Side-chain changes in a minibinder against Immunity protein 50

The target was Immunity protein 50 from Paenibacillaceae, or possibly one domain of it.

Target sequence: MFGNFYFGGYSEYRELKNSLTRLFQNVEIIEENNKLTVPCDGFTLSINEGGPGTMFASEDYNIELKFCCYIDIISSYSHWADDLMVFIGKLINGMDGDCLLELNDKPILMRKNSVITVDDKKLNGSVEFPFHGLGLSYQVGDII

Starting minibinder sequence: NDDDEDDDELLIRLIDIKQYISWLWREVRYGVRRKLKVDVEAIIEAIRELQEEVRELLRENPNFSDILNEMLEYVERIIDEIRELFQ

All structures and all shifts in binding described here came from computation, and none was checked by experiment.

1. The first mutant carried Trp23→Asp, in helix 1 of the binder. In the starting design, which served as the baseline, the tryptophan lay against the target's Asn48, Gly51, Pro52 and Gly53. Computed binding went up sharply, and the mutant became the baseline. The aspartate touched only Pro52, but farther along the helix the binder's Arg29 gained a salt bridge to target Glu102, and its Arg33 settled against target Asp60, hydrogen bonding to the backbone. The bulky indole had probably kept the helix from seating well.

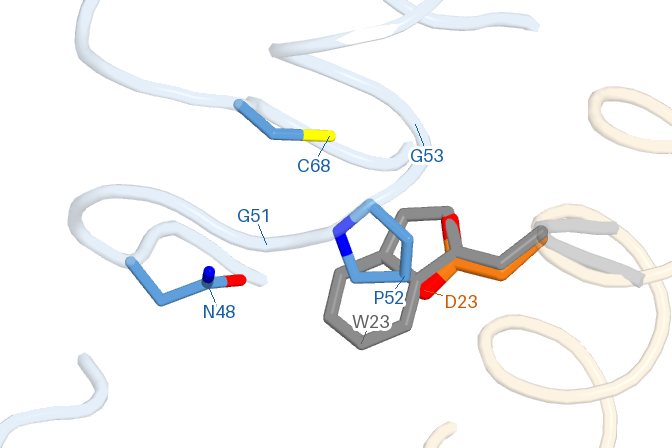
Trp23→Asp beside target Asn48, Gly51, Pro52 and Gly53, with the old side chain in gray, the new one in orange and the target's residues in blue. Each close-up shows one of several predicted models, with close polar atoms joined by dashes; the description keeps to bonds found in a majority of the models.

2. Tyr30→His altered a helix 1 residue that rested on the target's Phe56 and Glu59 and hydrogen bonded to Glu59. Predicted binding was improved, and the change was kept. Histidine preserved those contacts and added both contact and a hydrogen bond with target Asp60. Elsewhere, binder Ile12 met target Ile30, and binder Arg26 hydrogen bonded to target Tyr6. A compact ring with two nitrogens seemed well suited to a site offering an aromatic face beside acidic groups.

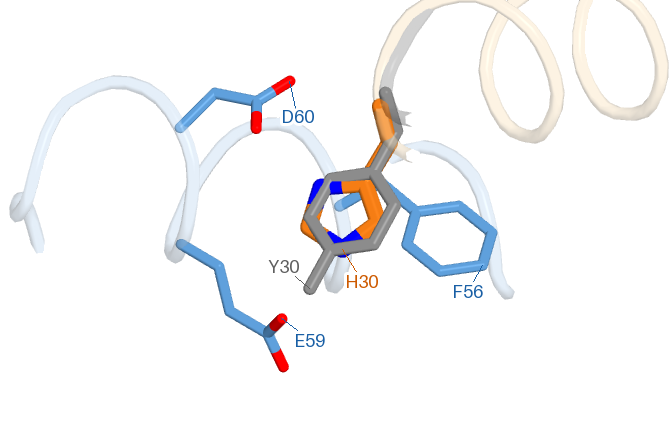
Tyr30→His with target Phe56, Glu59 and Asp60.

3. Next came Arg33→Tyr, later in the same helix. The arginine lay against target Asp60, formed a salt bridge with it, and hydrogen bonded to the backbones of Asp60 and target Ile144. The change was computed to be unfavorable, so the baseline stood. Tyrosine still touched Asp60 but made none of the polar bonds, which likely depended on the reach and multiple donors of the guanidinium group.

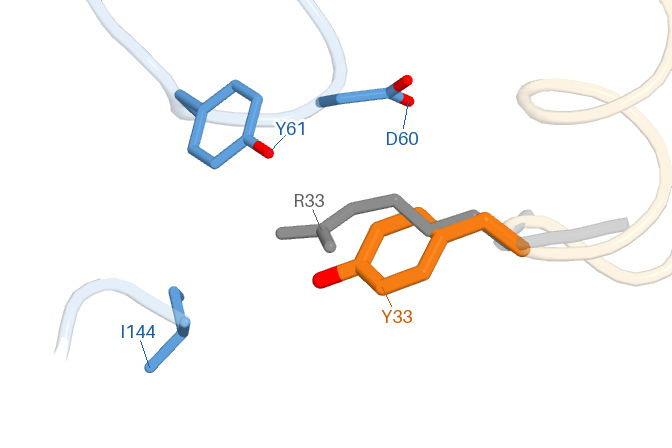
Arg33→Tyr near target Asp60, Tyr61 and Ile144.

4. Ile15→Arg replaced a helix 1 side chain nestled against Thr44, Tyr70 and Asp72 on the target's strands. Predicted affinity fell steeply, and the mutant was discarded. The complex could not be modelled reliably, so no new contacts could be assigned. Presumably a long, charged side chain did not fit where a compact hydrophobic one had sat, even with an aspartate nearby.

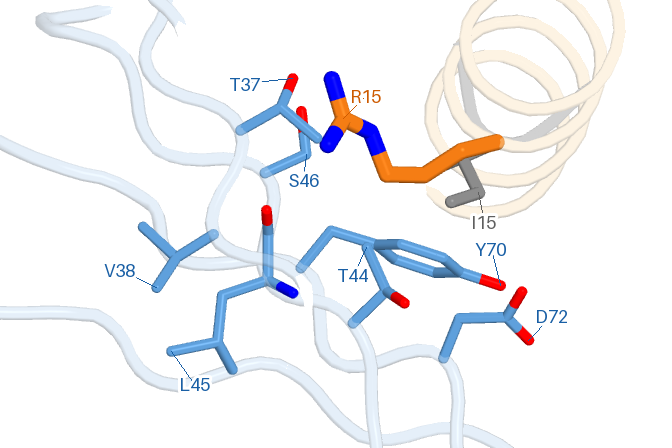
Ile15→Arg, overlaid on the baseline's pose, among target residues including Thr44, Ser46, Tyr70 and Asp72.

5. Gly31→Ala added a methyl group at a helix 1 position with no consistent contact with the target. Predicted binding was essentially unchanged, and the baseline kept its glycine. The alanine also stayed clear of the target. Binder Tyr74 gained contact with target Phe2, while binder Ile12 left target Thr37 and binder Arg34 lost its salt bridge to target Asp60. Alanine generally favors helices more than glycine does, but that brought no evident benefit here.

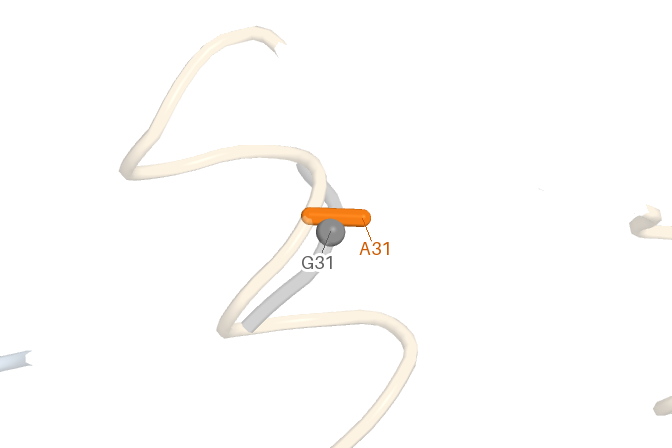
Gly31→Ala, with no target residue close enough to be drawn.

6. Arg29→Lys exchanged one basic residue for another in helix 1. The arginine formed salt bridges with the target's Glu102 and Asp105, lay along Asp105 and hydrogen bonded to its backbone. Computed binding went down, and the arginine stayed. Lysine retained the contact and salt bridge with Asp105 but lost Glu102 and the backbone bond; binder Ile12 also slipped off target Ile30 and Thr37. Positive charge alone was apparently insufficient, since a single amino group spans fewer partners than a broad guanidinium.

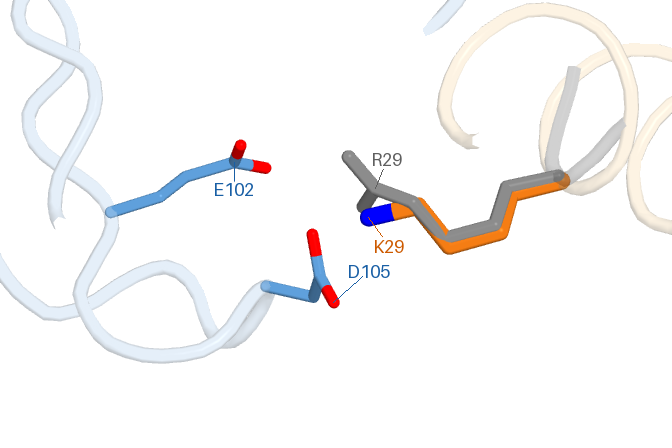
Arg29→Lys with target Glu102 and Asp105.

7. Glu27→Lys reversed the charge of a helix 1 residue that leaned on target Phe56. Predicted affinity held about level, and the change was not adopted. Lysine leaned on the same ring. Neither residue formed a salt bridge with the target, which may be why the reversal mattered so little.

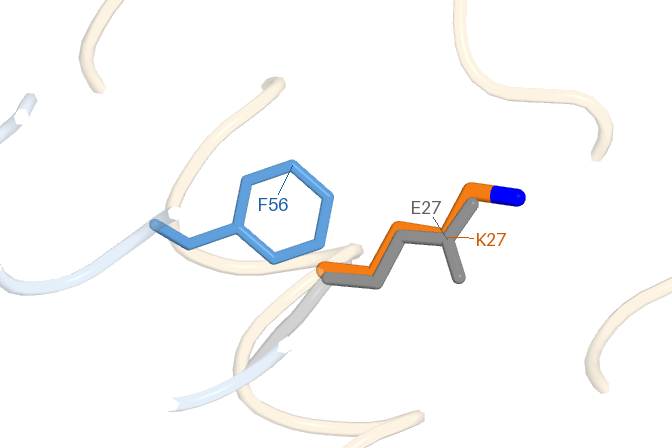
Glu27→Lys beside target Phe56.

8. With Ile15→Lys, the binder's isoleucine against target Thr44, Tyr70 and Asp72 was replaced again. This was computed to be strongly unfavorable, and the baseline was retained. As with arginine, no trustworthy arrangement of the complex emerged. Together the two mutants suggested that this spot needed close nonpolar contact and could not accommodate a long cation.

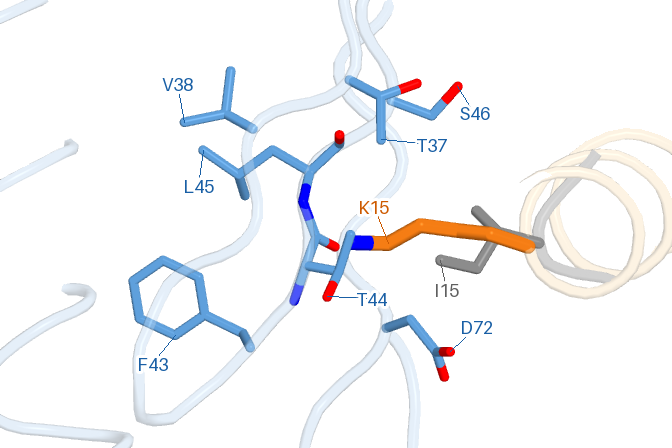
Ile15→Lys, overlaid on the baseline's pose, among target residues including Thr37, Thr44, Ser46 and Asp72.

9. Arg29→Asp put an acid in place of the binder arginine that bridged target Glu102 and Asp105. Predicted binding was reduced, and the mutant was set aside. The aspartate made none of the arginine's contacts and sat near the like charge of target Asp60. Binder Arg26 lost its salt bridge to Asp60, binder Arg33 traded its bond to the Asp60 backbone for one to target Tyr61, and binder Trp25 lost a hydrogen bond to Asp105. Lost pairing and repulsion in this acidic patch probably both contributed.

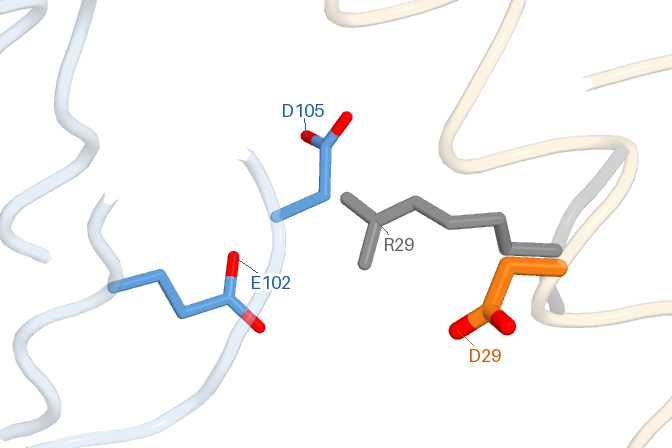
Arg29→Asp with target Glu102 and Asp105.

10. Arg33→Trp placed a large ring where the binder's arginine had paired with target Asp60 and bonded to the backbones of Asp60 and Ile144. Predicted affinity fell, leaving the baseline as it was. Like tyrosine, tryptophan touched Asp60 without forming any polar bond. Aromatic surface appeared to be a poor substitute for the arginine's charge and hydrogen bonds.

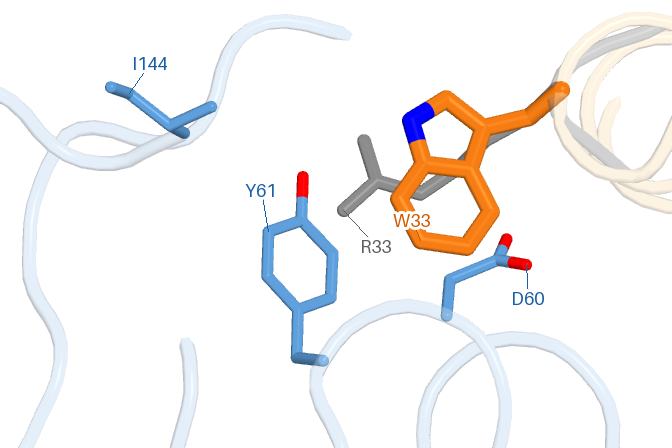
Arg33→Trp near target Asp60, Tyr61 and Ile144.

11. Glu27→Asp shortened the binder side chain resting on target Phe56 while preserving its charge. Computed binding went down, so glutamate was retained. Aspartate still touched Phe56, and the contacts did not explain the loss. Its weak tendency to form helices was one possible cause.

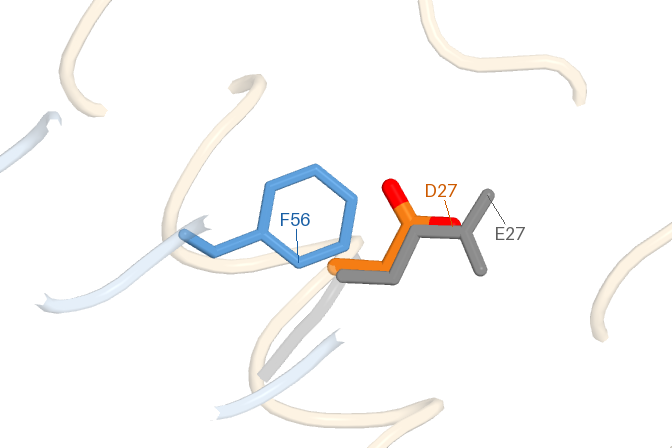
Glu27→Asp beside target Phe56.

12. Tyr74→Arg lay in the binder's helix 3, where the tyrosine only grazed target Phe2. The change was computed to be roughly neutral and was not carried forward. Arginine made fuller contact with Phe2, but binder Arg26 lost its contact and hydrogen bond with target Tyr6. The gain and the loss may have offset each other.

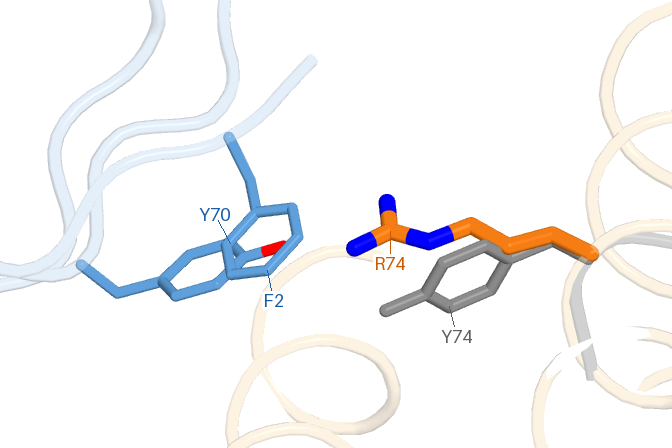
Tyr74→Arg near target Phe2 and Tyr70.

13. Ile12→Leu swapped isomers early in helix 1, where the isoleucine touched the target's Ile30 and Thr37. Predicted binding stayed about the same, and so did the baseline. Leucine kept the contact with Thr37 but not with Ile30. This end of the interface seemed tolerant of a small difference in hydrophobic shape.

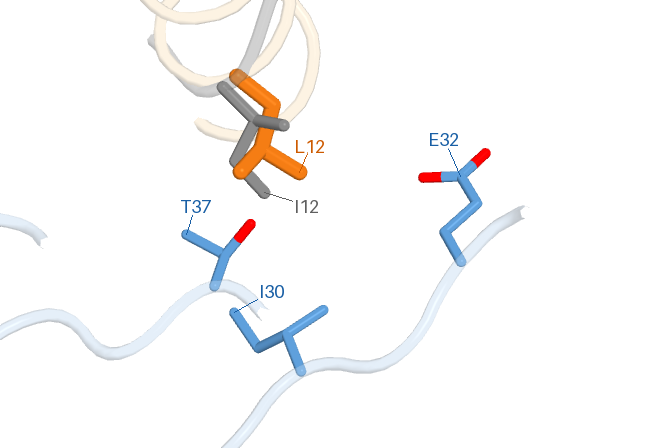
Ile12→Leu with target Ile30, Glu32 and Thr37.

14. His30→Asn replaced the binder histidine that lay against target Phe56, Glu59 and Asp60 and hydrogen bonded to both acids. Predicted affinity fell a long way, and histidine was kept. Asparagine touched only Phe56. Although binder Arg34 gained a salt bridge to Glu59, binder Arg26 lost contact with target Tyr6, Arg29 its bridge to target Glu102, and Arg33 its bond to the Asp60 backbone. The amide was probably too short to reach the acids, and losing the ring may have unsettled its neighbors.

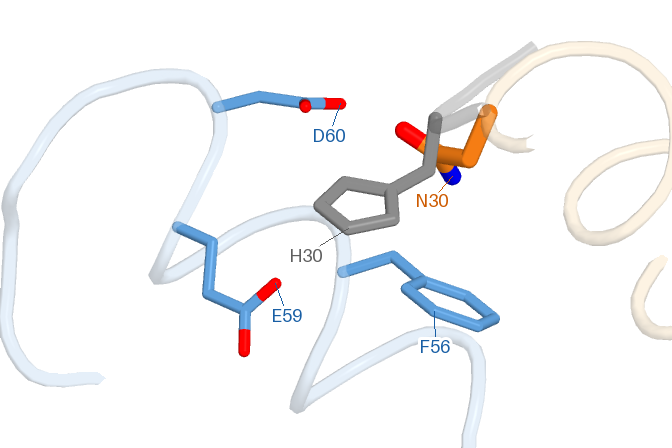
His30→Asn with target Phe56, Glu59 and Asp60.

15. Glu27→Ser put a small, neutral residue in place of the binder glutamate beside target Phe56. Computed binding showed no clear shift, and the change was dropped. Serine also touched Phe56. Since both lysine and serine were tolerated, neither charge nor length alone accounted for the result with aspartate.

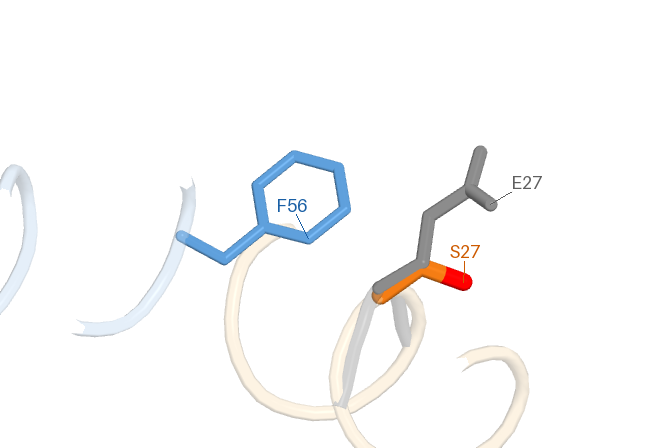
Glu27→Ser beside target Phe56.

16. Tyr74→Phe removed the hydroxyl from the helix 3 residue that brushed target Phe2. Predicted binding was improved, and this mutant became the baseline. The phenylalanine lay against Phe2, as did the binder's Ser22 and Trp25, and Trp25 also reached target Asn104. Binder Ile12 lost contact with target Ile30, while Trp25 and Arg26 lost hydrogen bonds to target Asp105 and Tyr6, respectively. A wholly nonpolar ring likely let a cluster close around Phe2, something arginine had not achieved by touching it.

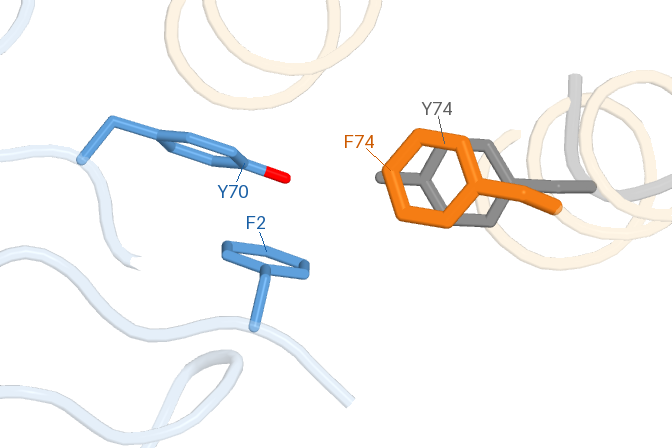
Tyr74→Phe near target Phe2 and Tyr70.

17. Arg33→Met offered a flexible, uncharged chain in place of the binder arginine, which in this baseline touched target Asp60 and hydrogen bonded to the backbones of Asp60 and Ile144. The change was computed to be unfavorable and was not kept. Methionine preserved only the contact with Asp60. Binder Trp25 regained its hydrogen bond to target Asp105 but left target Asn104 and Phe2, and binder Ser22 left Phe2 too. As with the aromatic replacements, the missing backbone bonds were the likely cause.

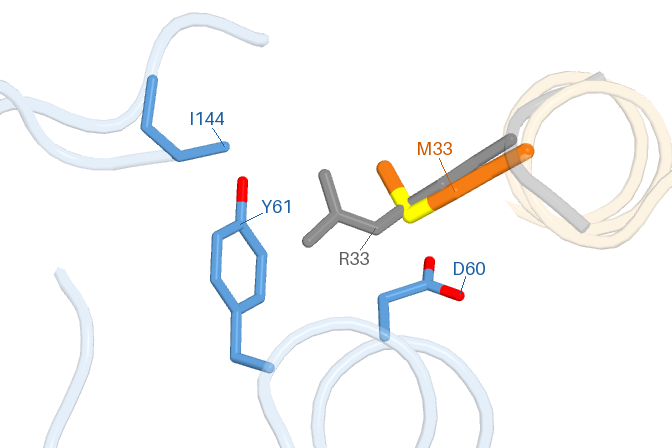
Arg33→Met near target Asp60, Tyr61 and Ile144.

The best design overall was mutant 16, which combined Trp23→Asp, Tyr30→His and Tyr74→Phe. Its predicted binding was greatly improved over the starting design, and its interface was modelled with confidence.

Final minibinder sequence: NDDDEDDDELLIRLIDIKQYISDLWREVRHGVRRKLKVDVEAIIEAIRELQEEVRELLRENPNFSDILNEMLEFVERIIDEIRELFQ

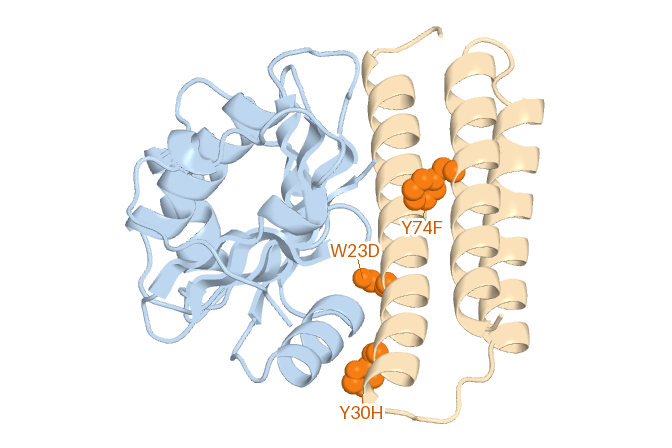
The whole final complex, with the target in pale blue, the binder in pale orange and the side chains that differ from the start as orange spheres.

Against this target, the predictions favored a binder whose first helix carried most of the interface, with hydrogen bond donors facing the acidic patch. They preferred arginine at binder position 29, engaging target Glu102 and Asp105, and at 33, bonding to the backbones of target Asp60 and Ile144. At 30 they preferred histidine, which touched target Phe56 and bonded to Glu59 and Asp60. The binder's Arg26 and Arg34 added salt bridges in this region, and its Asp16, Lys18 and Gln19 made polar contacts with target Lys35, Asp72 and Asn48, though none of these was varied.

The predictions also favored compact isoleucine at binder position 15, against target Thr44, Tyr70 and Asp72, and phenylalanine at 74, against target Phe2. At 23, beside target Pro52, small aspartate was much preferred to tryptophan. There was latitude for leucine at 12, alanine at 31, and lysine or serine at 27.

The changes to avoid, on these predictions, were above all a long basic residue at binder position 15 and asparagine at 30. Lysine or aspartate at 29, an aromatic residue or methionine at 33, and aspartate at 27 were also computed to be unfavorable.